Teaching an antibody Fv to grip a DUF2508 domain

The target here is a DUF2508 domain-containing protein from Oscillospiraceae, a member of a family whose name simply marks it as a domain of unknown function. The binder is an antibody Fv, a heavy-chain variable domain (HC) paired with a light-chain variable domain (LC). Residues are numbered sequentially along each chain as shown, not by an antibody numbering scheme.

Target sequence: MKEAFGPADNIADGKMYLRLAADMDNRIAELRDRFNSTGDMQFYYKIQELKKIRREHRDTAALLLRRGELREREKAGKGEHCR

Starting Fv, heavy chain then light chain: VH: QVQLVQSGAEVKKPGASVKVSCKASGYTLTSSGTSWVRQAPGQGLEWMGVIFNNNRTFYAQKLQGRVTMTTDTSTSTAYMELRSLRSDDTAVYYCARFTAQGMDVWGQGTTVTVSS VL: DIQMTQSPSSLSASVGDRVTITCRASEDIQGFLSWYQQKPGKAPKLLIYAADKLHTGVPSRFSGSGSGTDFTLTISSLQPEDFATYYCQQLDEGITFGQGTKLEIK

In silico complex, binder last:
């Protein structure tokens, strides 16, 4: 069963990107423990790689959530007028 | 003991490119990087990017697409190339060794002047 | 992305004064903060790393404190050679310098 892409899909996709960002936190923490114990900059640059991806996911989530919320507000306003 | 020596001053026209060298001598560190920082006249420090000995690079977002950082391990020399120069790229360009302690050894600086 | 704001932008002080310079991060950077000193026409020098650790050869009158978003550099008894510009730098996510604090002789 196919549903048209709507504001609820924007919100669902935004929440998915937040989960992808959150899932990276455990890997970053593990690498940070290794960096703190060794001082090895190989762990530092790996953390930077992961943090860049996490930032991109957070930015995408923010865009999609904002878009979906604006579209739901518009849709709810139309529904109220039409009942 | 550890020393970073940079190439000499450059005068460039807008639209050109500049490549600054940074030769390391003294200790060899397996877990360090080379960072590049610039400073426009009368202004603060601006981080440009870093290259690690595995050739992984991270560039400041403002410079992404215009900057390339490389190393030549046979000569212990790092390079920073900035393309499509503008007048607001006029600055002193520094290289610095980047370790867990931060930027602990700095080159003497290279003045790059971009003028028509 | 992470912005670093230093305060004050400049200050005047006398030899022997206790001087405090602050640095605030726009996001939690934990303890991944360094302090640098720069004199006119010279490259910066590392003073403090990991927020509160003295770099080798730095006089003990320099100290750093703070974590999260608020950080402080303190010079306990100002010496003539300490008149310079001071920069904080975060290295938690990317690398960003503060705008600098110029310390001048009164």
């Amino acid at each position: 069963m196919k549903e048209a892409f709507g504001p609820a899909d924007n919100i669902a996709d935004g929440k998915m990107y937040l989960r992808l960002a959150a899932d990276m936190d455990n890997r970053i923490a593990e690498l940070r423990d290794r960096f703190n114990s060794t001082g090895d900059m190989q762990f530092y640059y790996k953390i930077q790689e992961l943090k860049k991806i996490r930032r991109e996911h957070r930015d995408t989530a923010a865009l999609l959530l904002r878009r979906g919320e604006l579209r739901e507000r518009e849709k709810a306003g139309k529904g109220e007028h039409c009942r | 003991q550890v020393q970073l020596v940079q190439s000499g001053a450059e005068v460039k026209k807008p639209g050109a490119s500049v490549k600054v060298s940074c030769k390391a001598s003294g200790y060899t560190l397996t877990s360090s990087g080379t960072s590049w920082v610039r400073q426009a006249p009368g202004q603060g420090l601006e981080w440009m990017g870093v290259i690690f000995n595995n050739n992984r690079t991270f560039y400041a977002q403002k410079l992404q697409g215009r900057v390339t950082m490389t190393t030549d391990t046979s000569t212990s020399t790092a390079y920073m190339e900035l393309r499509s120069l503008r007048s607001d790229d006029t600055a002193v360009y520094y290289c610095a060794r980047f370790t867990a302690q931060g930027m602990d050894v700095w080159g003497q600086g290279t003045t790059v002047t971009v003028s028509s | 992305d992470i912005q670093m704001t230093q305060s004050p932008s400049s200050l005047s002080a006398s030899v022997g004064d206790r001087v405090t310079i602050t640095c605030r991060a726009s996001e939690d950077i934990q303890g991944f903060l360094s302090w640098y000193q720069q004199k006119p026409g010279k490259a910066p020098k590392l003073l403090i790393y990991a927020a509160d650790k003295l770099h080798t050869g730095v006089p003990s009158r320099f100290s750093g404190s703070g974590s999260g978003t608020d950080f402080t550099l303190t010079i306990s008894s100002l010496q003539p050679e300490d008149f310079a510009t001071y920069y904080c730098q975060q290295l938690d996510e990317g690398i960003t310098f503060g705008q600098g604090t110029k310390l001048e002789i009164k």

Everything below, structures and binding outcomes alike, is computed rather than measured, and would need experiments to confirm it.

In the starting model, the Fv sits on a mostly helical stretch of the target that offers two kinds of surface. One is greasy and aromatic, built from target residues Phe35, Met41, Tyr44 and Tyr45. The other is strongly basic, with target Arg32, Lys51 and Arg55. The heavy chain covers much of the first: HC Phe52 lies against Met41, Tyr44 and Tyr45, HC Phe98 against Met41 and Tyr44, and HC Phe58 against Tyr45, Gln48 and Glu49. The light chain brings acid to the second. LC Asp92 forms salt bridges with Arg32 and Lys51, while LC Glu93 pairs with Arg55. Each variant below is compared with the parent, meaning the best design so far, and replaces it only if it is predicted to bind better.

The first variant makes one substitution in CDR-H2, HC F58L. Computed for HC F58L: essentially unaltered binding to the target. In the parent, HC Phe58 touches target Tyr45, Gln48 and Glu49; the leucine keeps the first two and loses Glu49. Nearby, HC Asn54 also lets go of Tyr45, and HC Ala100 loses target Gly39. Leucine is smaller than phenylalanine but still greasy, so the contacts it keeps may be enough here. The parent stays as it was.

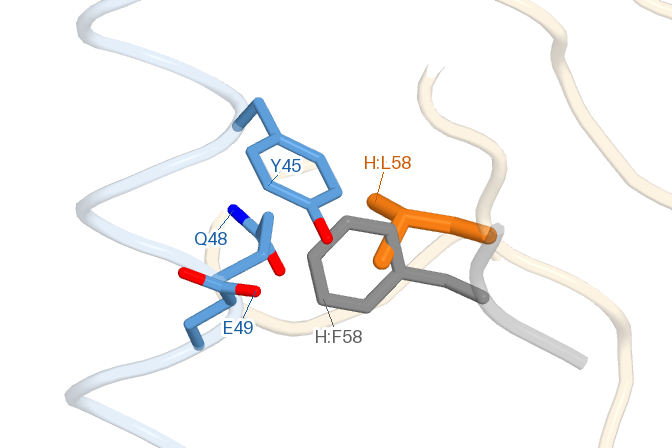
HC F58L in close-up, with the old side chain in gray, the new one in orange and target residues Tyr45, Gln48 and Glu49 in blue. Here and below, any dashes link polar atoms that lie close in one sampled model; the description keeps to bonds found in a majority of the models.

The next variant pairs a CDR-H1 substitution with one in CDR-H3, HC S31T/T99L. After HC S31T/T99L, the binder is predicted to hold on to the target about as tightly as the parent does. HC Ser31 rests against target Asp40 in the parent, and the threonine has no lasting contact there. HC Thr99 only grazes target Met41, and leucine does no more. Both positions seem to lie at the margin of the interface, which would fit the flat result. The parent is unchanged.

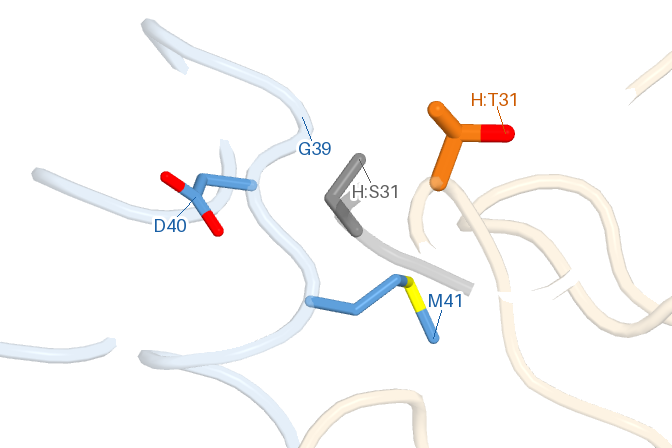
HC S31T in close-up, with target residues Gly39, Asp40 and Met41.

Attention moves to the light chain with a single CDR-L3 substitution, LC E93I. With LC E93I in place, the binder appears to underperform the parent by a wide margin in the model. In the parent, LC Glu93 lies against target Lys51 and forms a salt bridge with target Arg55. The variant's binding pose is too uncertain for its new contacts to be read. Still, isoleucine carries no charge, so it cannot answer the positive charge of Lys51 and Arg55, and that is the likely problem. The parent stays.

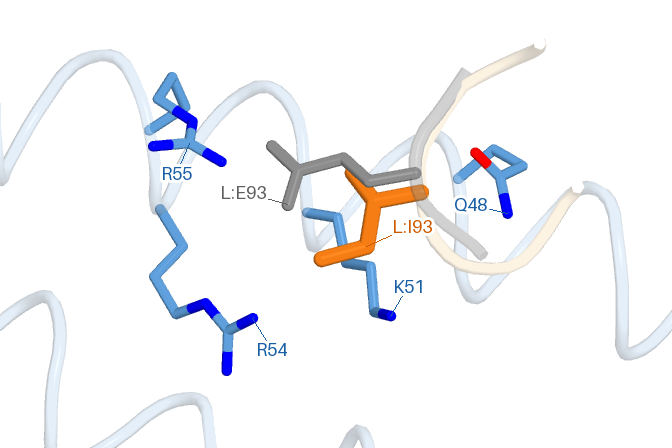
LC E93I laid onto the earlier design's pose, with target residues Gln48, Lys51, Arg54 and Arg55.

Two heavy-chain loops change together in HC S31N/N54F. Checked in silico, HC S31N/N54F looks like a wash. HC Asn31 gives up target Asp40 for a glancing touch on Met41. HC Asn54 has a hydrogen bond to target Tyr45 in the parent, and the phenylalanine that replaces it makes no stable contact. Even the salt bridge between HC Arg56 and target Glu49 disappears. The contacts do not show what, if anything, makes up for these losses; perhaps they contribute little to begin with. The parent carries on.

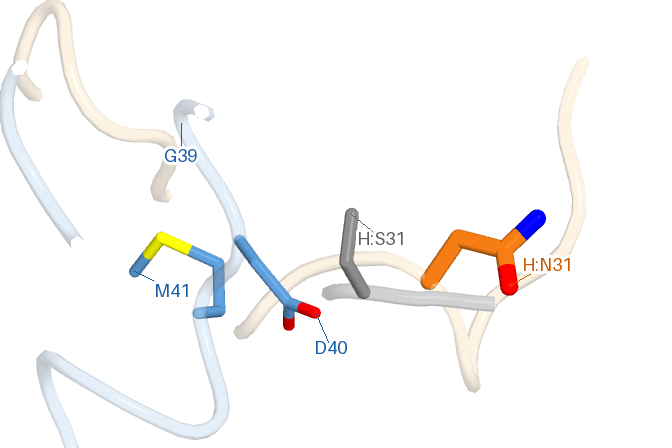
HC S31N in close-up, with target residues Gly39, Asp40 and Met41.

The neighbor of LC Glu93 is tested next, with LC D92Q. Computed for LC D92Q: far weaker binding to the target. LC Asp92 is busy in the parent, with salt bridges to target Arg32 and Lys51 and backbone hydrogen bonds to target Gln48 and Lys51. The model gives no trustworthy placement for the variant, so the fate of each contact is unknown. Glutamine is polar but neutral, and the loss of a negative charge between two basic residues is the most likely cause. The parent is kept.

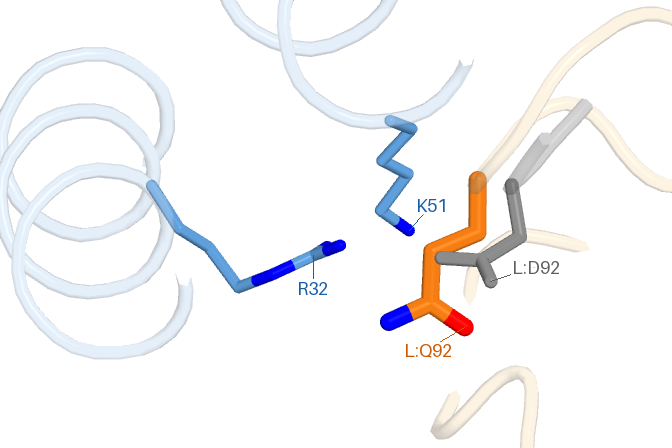
LC D92Q laid onto the earlier design's pose, with target residues Arg32 and Lys51.

Two heavy-chain aromatics are trimmed at once in HC F52L/F98L. After HC F52L/F98L, the binder is predicted to hold on to the target much more loosely than the parent does. In the parent, HC Phe52 covers target Met41, Tyr44 and Tyr45, and HC Phe98 covers Met41 and Tyr44. The variant's pose cannot be relied on, so the new contacts stay unknown. Leucine lacks the broad aromatic face that phenylalanine offers, which may matter against this greasy patch. This pair alone cannot say which phenylalanine counts more. The parent stays in place.

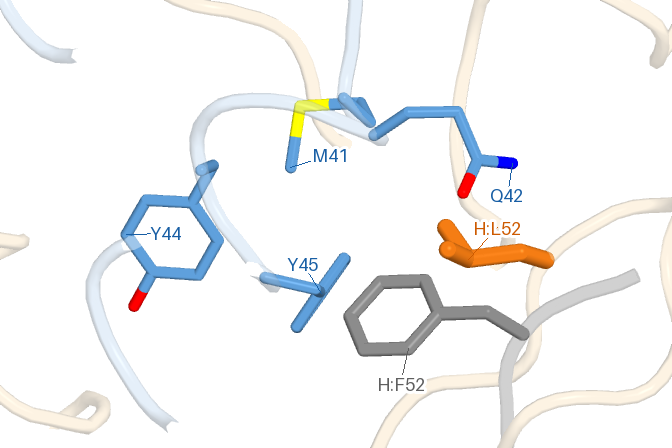
HC F52L in close-up, with target residues Met41, Gln42, Tyr44 and Tyr45.

A very small change follows in CDR-L1, LC F32Y, which adds one hydroxyl group. With LC F32Y in place, the binder appears to outbind the parent in the model. LC Phe32 lies only against target Arg32. The tyrosine keeps that contact, reaches target Phe35 as well, and forms a hydrogen bond to target Asn36. A tyrosine can be aromatic and polar at once, and that probably suits a spot where a greasy residue and a polar one sit close together. This variant becomes the new parent.

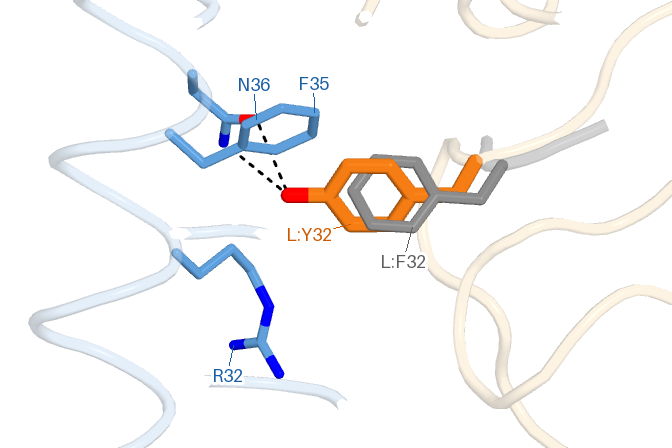
LC F32Y in close-up, with target residues Arg32, Phe35 and Asn36.

In CDR-L3, LC L91G removes a whole side chain. Checked in silico, LC L91G looks like a wash. In the parent, the listed contact of LC Leu91 is a hydrogen bond from its backbone to target Tyr44, and LC Gly91 keeps it. Since the backbone makes that bond, it can survive the loss of the side chain, which probably explains the small effect. The parent, now carrying LC Tyr32, is retained.

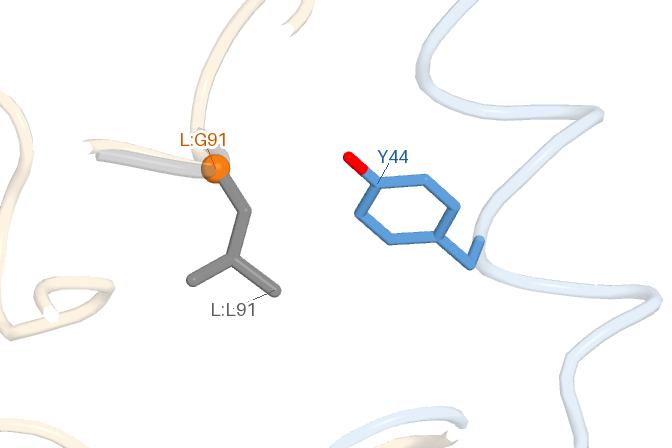
LC L91G in close-up, with target residue Tyr44.

HC F58L returns, this time with a new charge on the light chain: HC F58L/LC Q30E. Computed for HC F58L/LC Q30E: practically unaltered binding to the target. HC Leu58 again keeps target Tyr45 and Gln48 but not Glu49. LC Gln30 lies against target Arg32, and the glutamate stays there and adds a salt bridge. LC Gly94 also gains a backbone hydrogen bond to Tyr44. One possible reading is that Arg32, already paired with LC Asp92, has little to gain from a second acid. The parent does not change.

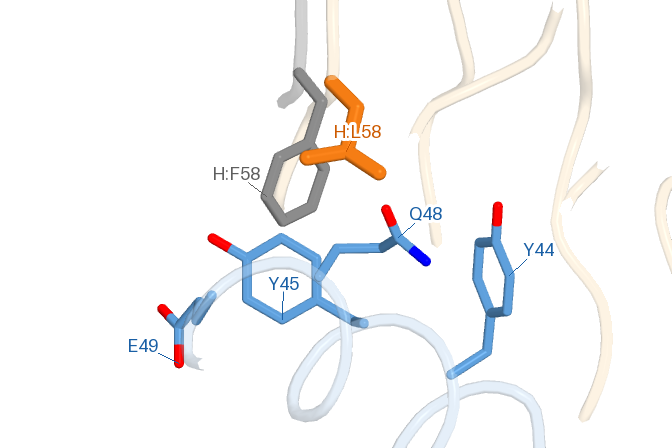
HC F58L in close-up, with target residues Tyr44, Tyr45, Gln48 and Glu49.

The next variant enlarges one side chain and shortens another, HC A100Y/LC E93D. After HC A100Y/LC E93D, the binder is predicted to hold on to the target more tightly than the parent does. HC Ala100 touches target Phe35 and Gly39, and HC Tyr100 touches the same two residues with a much larger, aromatic side chain. LC Asp93 keeps both the contact with target Lys51 and the salt bridge with Arg55. One contact is lost, the salt bridge from LC Glu27 to Arg55. The added aromatic surface beside Phe35 may help, but the two substitutions came together and their shares cannot be separated. This variant is the new parent.

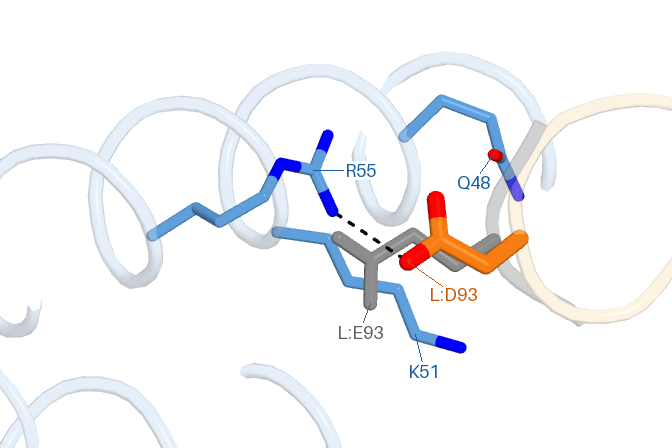
LC E93D in close-up, with target residues Gln48, Lys51 and Arg55.

Two CDR-L1 positions then change together, LC Q30V/Y32Q. With LC Q30V/Y32Q in place, the binder appears to underperform the parent by a wide margin in the model. LC Val30 still lies against target Arg32. LC Gln32 keeps the hydrogen bond to target Asn36 but loses the contacts with Arg32 and Phe35 that the tyrosine had. Glutamine has no aromatic ring, so the missing packing is a plausible cause, though the valine may contribute too. The parent remains.

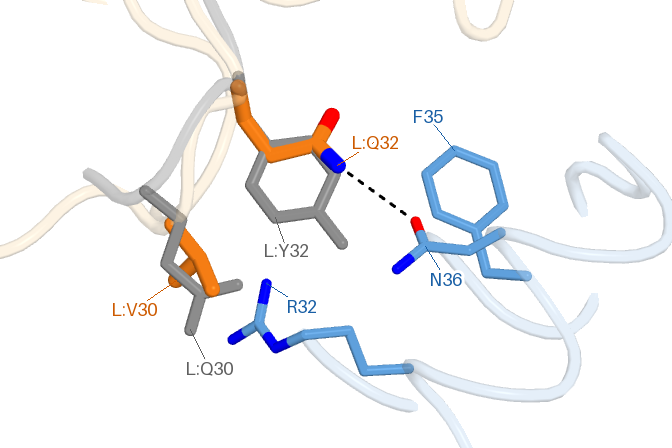
LC Q30V/Y32Q in close-up, with target residues Arg32, Phe35 and Asn36.

The same tyrosine is replaced again, now alongside a CDR-L3 change, in LC Y32R/I95G. Checked in silico, LC Y32R/I95G looks like a serious binder downgrade. LC Arg32 still reaches target Phe35 and keeps a hydrogen bond to Asn36, but it places a positive charge near the target's own Arg32. LC Ile95 merely brushes target Tyr44 in the parent, and the glycine has no stable contact. LC Leu91 also loses its hold on Tyr44. Repulsion between like charges is a reasonable suspect, with the glycine's part unresolved. The parent is unchanged.

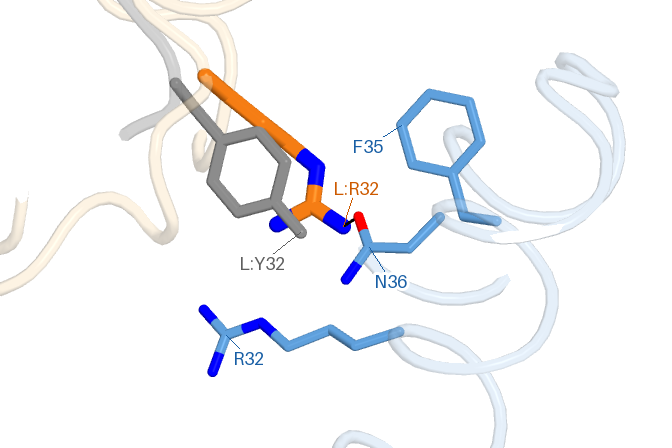
LC Y32R in close-up, with target residues Arg32, Phe35 and Asn36.

Position 93 comes up again with LC D93L. Computed for LC D93L: far weaker binding to the target. LC Asp93 touches target Lys51 and forms a salt bridge with target Arg55; the leucine still touches Lys51, but the salt bridge is gone. HC Arg56 also loses its packing against Glu49. As with isoleucine at this position, a greasy side chain cannot replace the acid's charge, and that is the likeliest explanation. The parent stays.

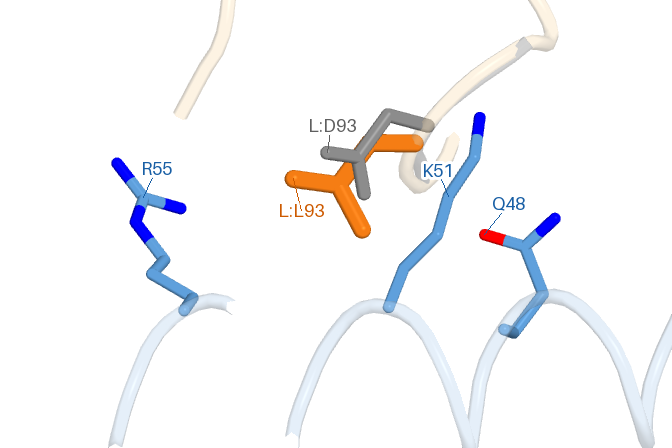
LC D93L in close-up, with target residues Gln48, Lys51 and Arg55.

In CDR-H1, HC S32G strips a serine down to glycine. After HC S32G, the binder is predicted to hold on to the target about as tightly as the parent does. HC Ser32 has no lasting contact with the target, and HC Gly32 makes only a passing one with target Met41. With so little at stake on either side, a flat result is unsurprising. The parent is retained.

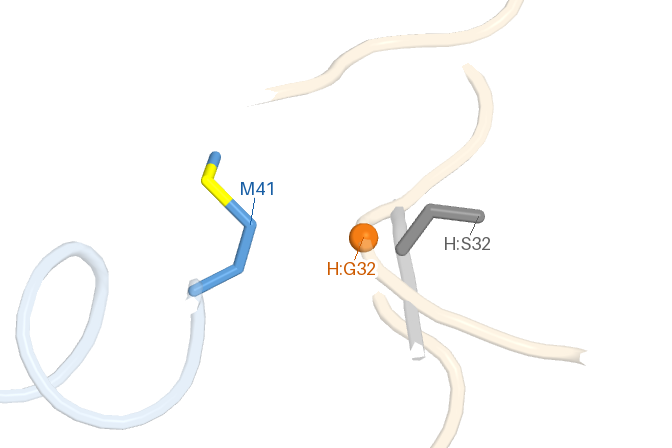
HC S32G in close-up, with target residue Met41.

One of the two phenylalanines trimmed together earlier is now changed alone, as HC F52L. With HC F52L in place, the binder appears to underperform the parent by a wide margin in the model. HC Phe52 spans target Met41, Tyr44 and Tyr45, while the leucine keeps only Tyr45. HC Arg56 gains a hydrogen bond to Tyr45 and LC Tyr32 gains packing on Asn36, yet neither rescues the variant. The smaller, non-aromatic side chain probably leaves too much of the greasy patch uncovered. The parent carries on.

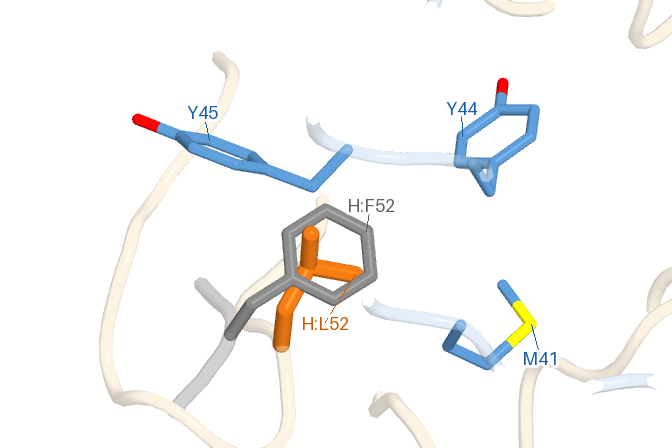
HC F52L in close-up, with target residues Met41, Tyr44 and Tyr45.

Two greasy CDR-L3 residues are exchanged for other greasy ones in LC L91M/I95V. Checked in silico, LC L91M/I95V looks like a binder upgrade. LC Met91 keeps what LC Leu91 has, a backbone hydrogen bond to target Tyr44 and packing against it. LC Val95 loses the faint touch that LC Ile95 had on the same tyrosine. These contacts do not explain the gain, and nothing here separates the two substitutions. This variant becomes the new parent.

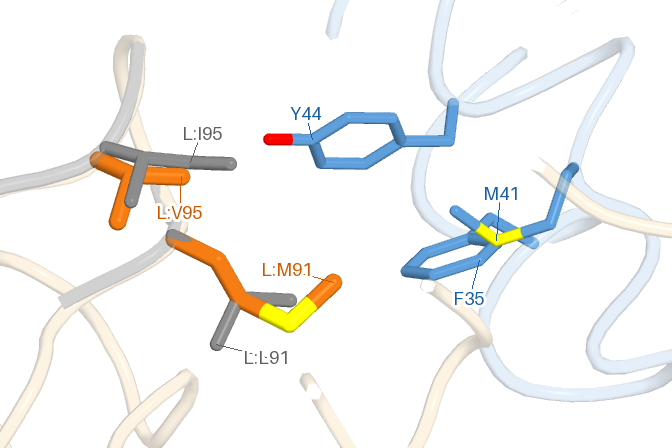
LC L91M/I95V in close-up, with target residues Phe35, Met41 and Tyr44.

The next variant changes two CDR-H2 positions, HC R56N/F58L. Computed for HC R56N/F58L: largely unaltered binding to the target. HC Arg56 packs on target Tyr45 and Glu49 and forms a salt bridge with Glu49; HC Asn56 keeps only Tyr45. HC Leu58 again holds Tyr45 and Gln48 without Glu49. LC Gly94 picks up a backbone hydrogen bond to Tyr44, which may offset part of the loss. The salt bridge to Glu49 seems to be worth little in this setting. The parent stays as it was.

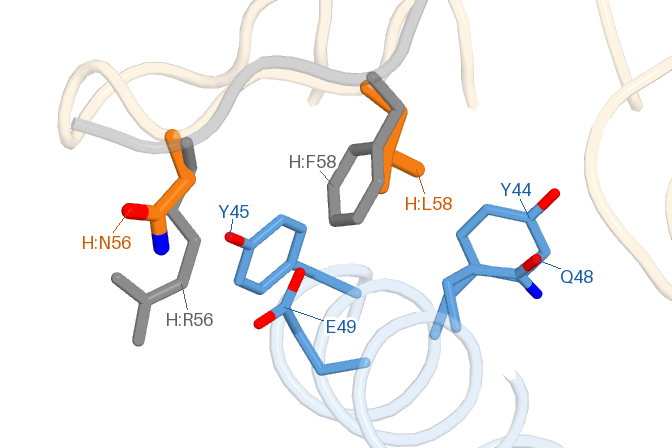
HC R56N/F58L in close-up, with target residues Tyr44, Tyr45, Gln48 and Glu49.

The overall best is therefore the parent that carries LC F32Y, HC A100Y/LC E93D and LC L91M/I95V. It is predicted to bind far better than the starting Fv, and its modelled interface is moderately confident.

Best design, heavy chain then light chain: VH: QVQLVQSGAEVKKPGASVKVSCKASGYTLTSSGTSWVRQAPGQGLEWMGVIFNNNRTFYAQKLQGRVTMTTDTSTSTAYMELRSLRSDDTAVYYCARFTYQGMDVWGQGTTVTVSS VL: DIQMTQSPSSLSASVGDRVTITCRASEDIQGYLSWYQQKPGKAPKLLIYAADKLHTGVPSRFSGSGSGTDFTLTISSLQPEDFATYYCQQMDDGVTFGQGTKLEIK

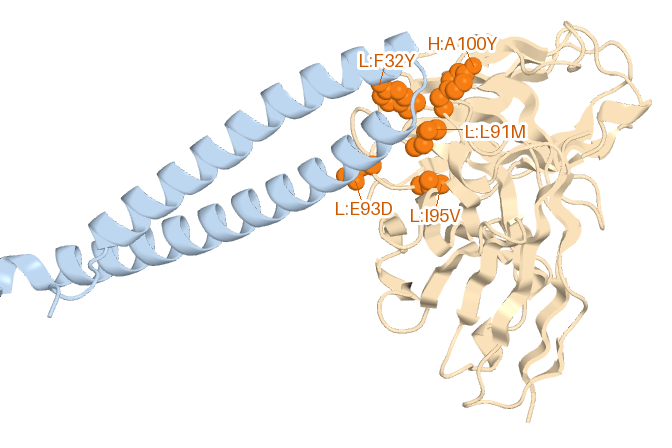
The whole final complex, with the target in pale blue, the binder in pale orange and the side chains that differ from the start as orange spheres.

What do the predictions favor against this target? First, acid in CDR-L3, facing the basic patch. LC Asp92 sits between target Arg32 and Lys51, and neutral glutamine there is predicted to be very costly. LC 93 should also be acidic, to pair with Arg55: glutamate and aspartate both serve, while isoleucine and leucine each cause a large predicted loss. Whether aspartate is better than glutamate is open, because it arrived together with HC A100Y.

Second, aromatic side chains against the greasy patch. HC Phe52 is the clearest case, since leucine alone at that position is predicted to weaken binding greatly. HC Phe98 touches the same area, but it was changed only together with HC Phe52, so its own weight is unknown. A tyrosine at HC 100 looks promising beside target Phe35, with the same caution about its partner.

Third, a tyrosine at LC 32, where it meets Arg32, Phe35 and Asn36 of the target. It is predicted to beat phenylalanine on its own. Glutamine and arginine both appear in much weaker variants, each with a second substitution, so a bare polar group or a positive charge is best avoided there.

Other positions are more forgiving. HC 58 accepts leucine every time, and HC 31, 32, 54 and 99 tolerate the changes tried, some of them only in pairs. HC Arg56 can become asparagine alongside HC F58L at no clear cost, and an extra acid at LC 30 shows no clear benefit. At LC 91, glycine is tolerated in an earlier parent, while methionine belongs to a favorable pair. In short, the predictions favor keeping the CDR-L3 acids and the key aromatics, and avoiding greasy residues opposite Arg55 or positive charge beside Arg32.